The target was a SpoIIAA-like protein from Halorientalis persicus.

Target sequence: MAPNQVSDAALVLPEVTVDLSIGGGKWTCGYKCHECLFATMSPEPYVESDAYAVSWDPELAAVVHEWHETPTEQAFRDGVEDVLSLIEARDARKILSDCRALDSFTADDEWLREEWVPQLVSAGVESLAVVYPEDSLAKFELDKTARTYTDLTIETMFATDVPEARAWLQARA

Starting minibinder: NPPPPEDTLTIRLPVRSKSGRPKTLIRTFPLENGPAAFVEARLFALARGSERLFELVAEANEEYLRRQ

In silico complex, binder last:
Amino acid sequence: MAPNQVSDAALVLPEVTVDLSIGGGKWTCGYKCHECLFATMSPEPYVESDAYAVSWDPELAAVVHEWHETPTEQAFRDGVEDVLSLIEARDARKILSDCRALDSFTADDEWLREEWVPQLVSAGVESLAVVYPEDSLAKFELDKTARTYTDLTIETMFATDVPEARAWLQARA
Amino acid sequence: NPPPPEDTLTIRLPVRSKSGRPKTLIRTFPLENGPAAFVEARLFALARGSERLFELVAEANEEYLRRQ
């Protein structure tokens, strides 16, 4: 892994911002930075971090969880907890989990089965589309974890790309 | 029928996760009913203990009223 030193202190740090969007015009009263570093947007962003973004897609009526990199175990749990938070805020029944950027996949299978999946079921989630990592080893690792699921309450589909996952979710009730 | 793109108030609040990692909370408040959005955003700021966010939402509220 090449060290991407943060010696470039000019990189924008996240700041508190408040934006008004009125009649197609935008007003911002927070400190502004060069704009490219905030652009992890989907239609309605909810949480952003270095490791992932969570957003609401009103066309799919789905929570979208996009990984930006392979997370640590704690970042994995942070991310899925934020997904649950948005599921509850929107009464969402659909999830799109975008795993394309992962270069490995290590999950606590016991925690997923005993904690995470039951929480999704309890929150009313019915459909989960997972987009495979582009890295072949990570894809293989994710496939192995997927085979340990025993709960069929949530209909789950594994897609090779995002358009496939979106089309499948659009077809769900 | 879906509404047209609506006027909104969007806030971005940097926080730390339980693991100590930085993340940004993002909340979008529809301005459909005018000032209720600013009350909700200020309550969010109070719940997070962010004086800076509270002040910025107050400034946004003043700007919104000026444009009405």

Every structure and outcome described here reflects a computed prediction of the interface, and none was measured in the laboratory.

The first design made the swap T24S in the binder's second strand, where T24 formed a backbone hydrogen bond with target E48. With this swap, the target was predicted to be held about as tightly as before. Serine kept the bond, which uses only main-chain atoms, so threonine's methyl group appeared dispensable. The starting design remained the running best.

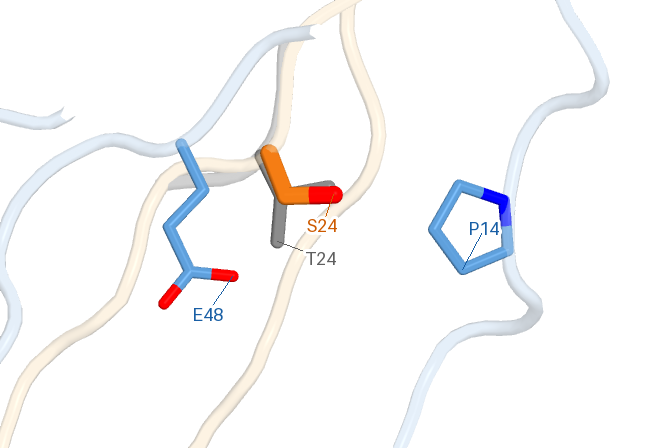
T24S near target P14 and E48, with the old side chain in gray, the new one in orange and target residues in blue. Only one of the repeated predictions is pictured each time, with dashes for its possible hydrogen bonds; the text follows the consensus of the predictions, so the two can differ.

The second design combined L25A and R52K. Binder L25, on the second strand, grazed target Y46 and V47, while R52, on the second helix, lay against target V16. Carrying both swaps, the binder was expected to attach less firmly. No reliable binding pose emerged, and the pair was dropped. Alanine may have removed useful hydrophobic bulk, but this design alone could not separate the two effects.

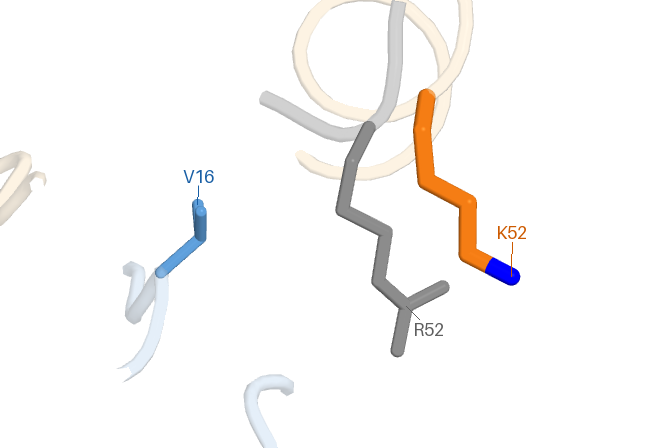
R52K near target V16, with the variant overlaid on the earlier design's pose.

The third design introduced E6H, S19L and L25K. Binder E6, in a loop, brushed target S21, and L25 lightly touched target Y46 and V47. Binder S19, in another loop, rested against Q74 and hydrogen-bonded to D78 on a target helix. Under these swaps the modelled interface became weaker. The binder could not be placed with confidence, and none was kept. Leucine cannot replace serine's hydrogen bond, and lysine puts a charge beside nonpolar groups, so either could have contributed.

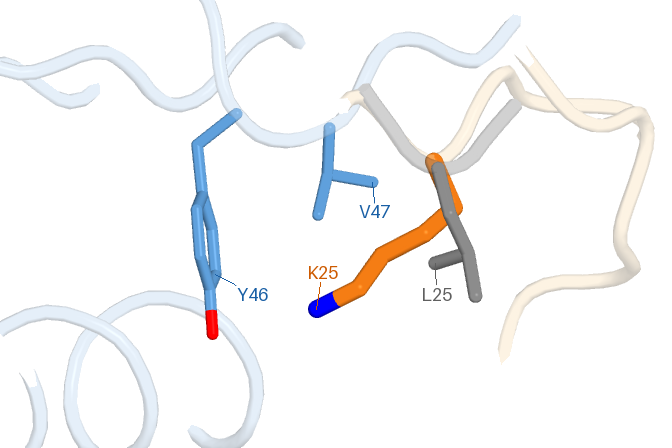
L25K near target Y46 and V47, with the variant overlaid on the earlier design's pose.

The fourth design paired T10R with L56E. Binder T10, on the first strand, shared a backbone hydrogen bond with target D19, and L56, on the second helix, sat against target V16, V18, C29 and G30. With the pair in place, the predicted hold on the target was far weaker. There was no dependable pose to show which new charge was responsible, and the starting design stood.

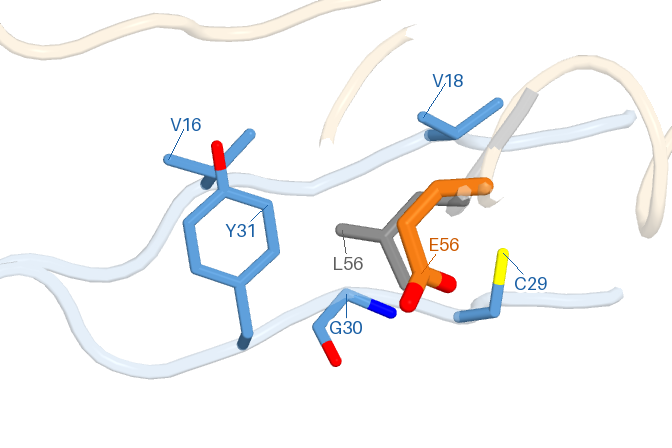
L56E with target V16, V18, C29, G30 and Y31.

The fifth design tested R52K alone, at the binder position that lay against target V16. Carrying it, the binder was predicted to attach with about equal firmness. Lysine preserved the contact, presumably because it also has a long aliphatic stem, but the swap was not adopted. The result pointed to L25A, alone or in combination, as the source of the second design's loss.

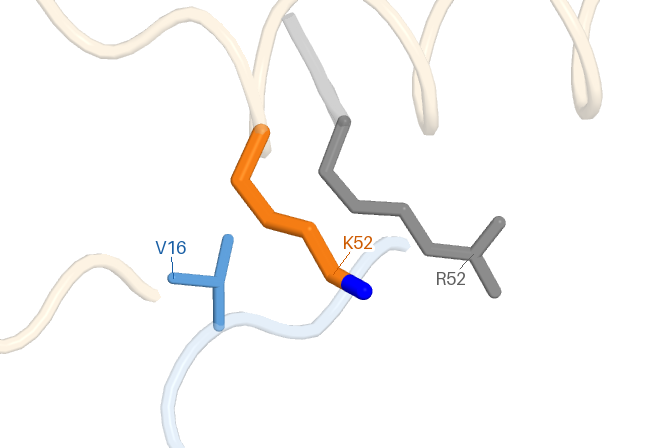
R52K beside target V16.

The sixth design made only L56E, replacing the binder leucine that met target V16, V18, C29 and G30. Under this swap the computed interface became stronger, and the design became the running best. Glutamate retained only the contact with V18, so the contacts did not explain the gain. The fourth design's loss now appeared to stem from adding T10R to this sequence.

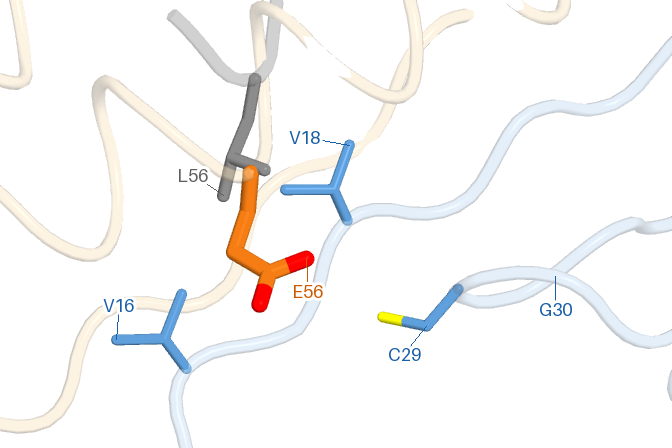
L56E with target V16, V18, C29 and G30.

The seventh design added L13I and L53I. Binder L13, on the first strand, now only skimmed target V16, while L53, on the second helix, rested against it. With these swaps, the target was expected to be held more weakly. Both isoleucines touched V16, but binder P14 and R52 lost contact with it. Binder R12 traded its salt bridge with target E48 for one with D19, and binder L9 and V57 gained contact with target V18. Branching close to the backbone may have disturbed the fit around V16, and neither swap was retained.

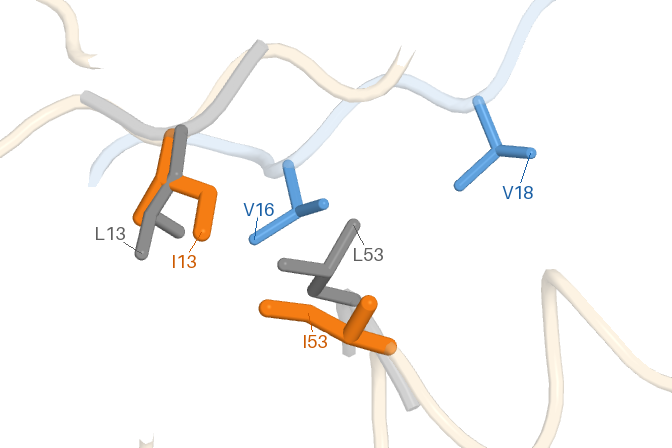
L53I and L13I around target V16 and V18.

The eighth design combined K18A, R21K and R27L. Binder K18, in a loop, formed a salt bridge with target E81. On the binder's second strand, R21 lay against target A75, and R27 leaned on target Y46 and hydrogen-bonded to both its backbone and its side chain. Carrying these swaps, the binder was predicted to attach far less firmly. It found no convincing pose, and the swaps were discarded. Removing two positive charges facing an acidic target, along with the side-chain bonds to Y46, was a plausible cause.

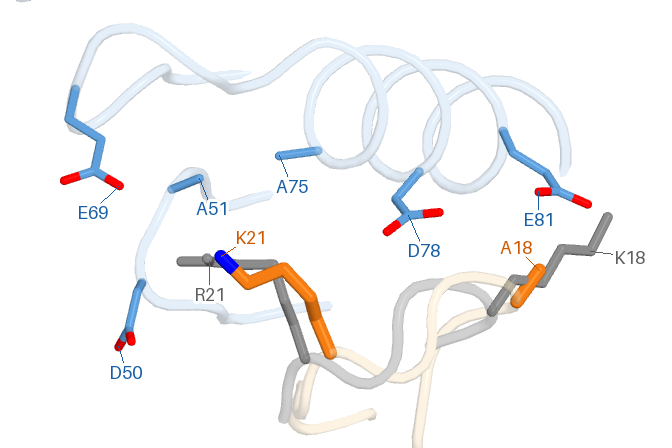
R21K and K18A with target D50, A51, E69, A75, D78 and E81.

The ninth design made T10R and R67F. Binder T10 still paired with the backbone of target D19, and R67, at the end of the second helix, lay against target W27. Under these swaps the modelled interface became stronger, giving a new running best. R10 kept the backbone bond and reached target P45, while F67 settled against target I22. The contacts of binder R12 with target E48 and of binder E56 with target V18 were lost. This sequence differed from the fourth design only by R67F, so the benefit of T10R, if any, seemed to depend on replacing the arginine at position 67.

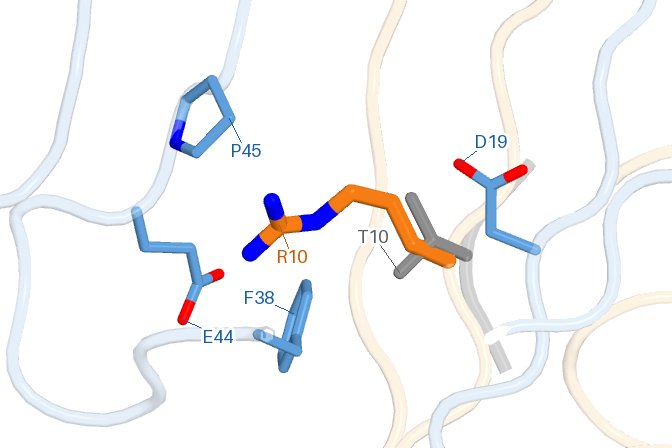
T10R with target D19, F38, E44 and P45.

The tenth design introduced D7E, K18Y and Y64F. Binder D7, on the first strand, touched target I22 and hydrogen-bonded to the backbone of G23. Binder K18 bridged to target E81, and Y64, on the second helix, lay against I22. With all three, the predicted hold on the target was about as tight as before. E7 and F64 reproduced the old contacts, whereas Y18 made no lasting contact and binder R52 left target V16. The bridge to E81 therefore seemed expendable, making K18A a less likely cause of the eighth design's loss. The running best was unchanged.

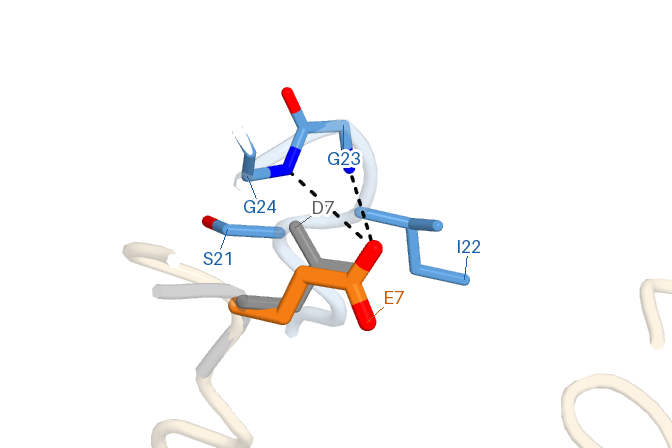
D7E with target S21, I22, G23 and G24.

The eleventh design made R42M on the binder's first helix, where the arginine had no persistent contact with the target. Carrying this swap, the binder was expected to attach with much the same firmness. Methionine also stayed clear of the target, which probably explained the indifference, and it was not carried forward.

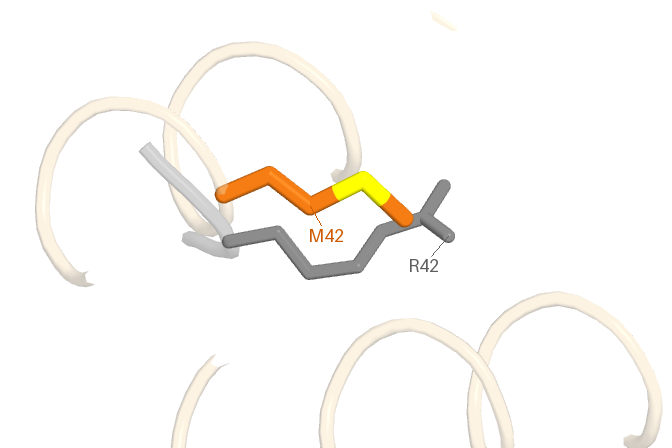
R42M, with no target residue near enough to be drawn.

The twelfth design combined K23H, E63D and F67L. Binder K23, on the second strand, lay along target V47 and S49 and formed a salt bridge with D82. On the binder's second helix, E63 touched target W27 and F67 touched I22. Under these swaps the computed interface became far weaker, and they were rejected. H23 kept the V47 and S49 contacts, touched target D78 and hydrogen-bonded to Y52, but lost the salt bridge. The shorter D63 left W27 and merely grazed target L20, L67 stayed against I22, and binder E56 regained target V18. Histidine is shorter than lysine and mostly neutral, so the missing charge pair was a likely, though not isolated, cause.

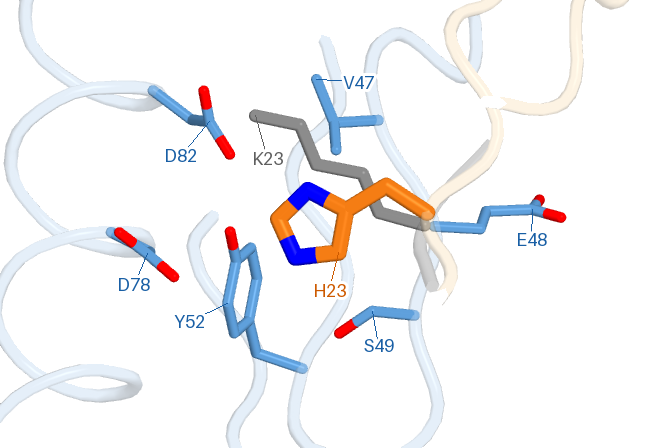
K23H with target V47, E48, S49, Y52, D78 and D82.

The thirteenth design made R10M, S19E and R27F. Binder R10 paired with target D19 and touched P45, S19 met target Q74 and bonded to D78, and R27 held target Y46 through packing and hydrogen bonds. With these swaps, the target was predicted to be held far more weakly. No trustworthy pose was obtained, and the running best stood. Glutamate may have been repelled by D78, and phenylalanine could not supply arginine's hydrogen bonds, although the effects could not be separated.

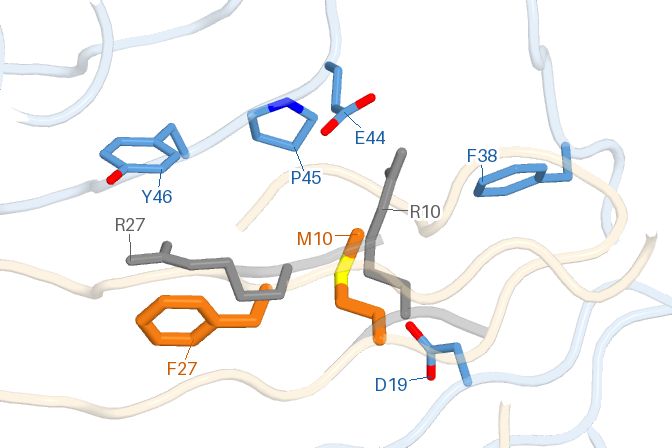
R10M and R27F near target D19, F38, E44, P45 and Y46, with the variant overlaid on the earlier design's pose.

The fourteenth design introduced I11V, R48Q and F67G. Binder I11, on the first strand, rested against target V18, R48 on the first helix had no stable target contact, and F67 lay against target I22. Carrying these swaps, the binder was predicted to attach more firmly, and this became the running best. V11 kept the V18 contact, neither Q48 nor G67 engaged the target, and binder L31 gained contact with target L20. The smaller side chains may have let the binder settle closer, but no single swap could be credited. An aromatic ring at position 67 was evidently not required.

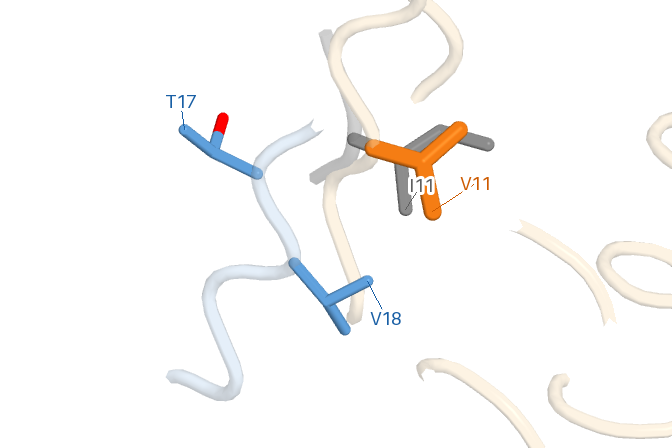
I11V with target T17 and V18.

The fifteenth design paired E6Q with T24Q. Binder E6 lightly touched target S21, G23, K26 and T40, and T24 formed its backbone bond with target E48. Under these swaps the modelled interface became weaker, and neither was kept. Q6 brushed only S21 and T40, while Q24 preserved the backbone bond. Binder R21 gained a salt bridge with target E69, but binder L31 lost target L20. Removing a negative charge near target K26 may have mattered, though the contacts gave no clear explanation.

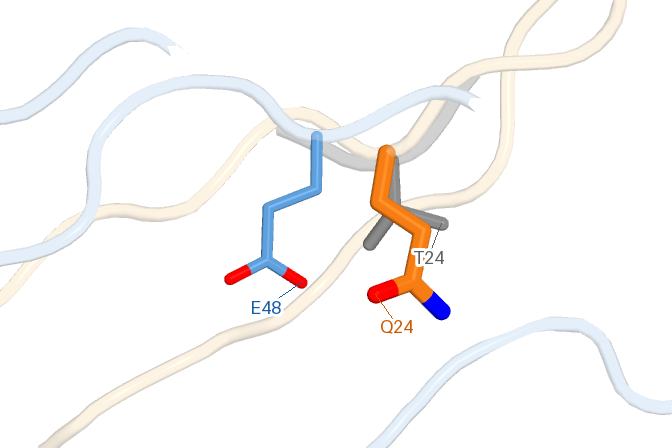
T24Q beside target E48.

The best design overall was the fourteenth, which carried T10R, I11V, R48Q, L56E and R67G relative to the start. It was predicted to bind far better than the starting design, with a confidently modelled interface.

Final sequence: NPPPPEDTLRVRLPVRSKSGRPKTLIRTFPLENGPAAFVEARLFALAQGSERLFEEVAEANEEYLRGQ

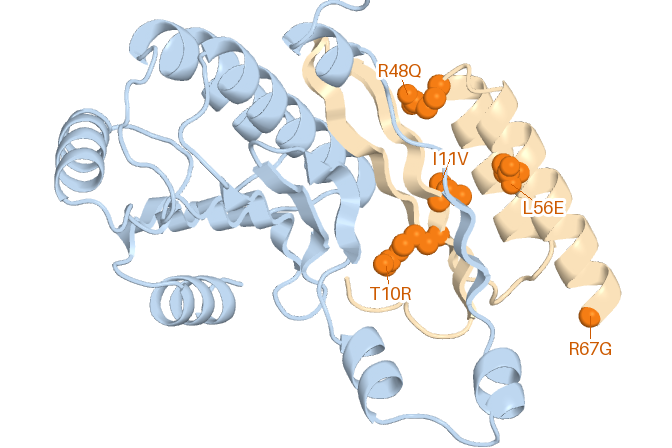
The final complex, with the target in pale blue, the binder in pale orange and side chains that differ from the start as orange spheres.

The predictions favored a binder that paired its backbone with two target strands, using positions 7, 8, 10 and 12 against target T17, D19 and S21, and positions 24 and 26 against target E48 and Y46. Nonpolar side chains covered the neighboring hydrophobic surface, with binder V11 on target V18, binder L9, L31, F38 and Y64 on target L20, binder L53 on target V16, and binder L25 on target V47. The target's acidic groups were best met by hydrogen-bond donors and long, positively charged side chains: binder S17 and S19 at D78, K23 at D82, R21 at D50 and R12 at E48. Binder R27 supplied both packing and hydrogen bonds to target Y46.

The predictions also favored glutamate over leucine at binder position 56 and, once R10 was present, a residue other than arginine at 67, while positions 18, 42 and 52 tolerated some change. They disfavored designs that replaced binder S19, K23, L25 or R27, or put isoleucine at both 13 and 53, although those swaps were only ever tested in combination.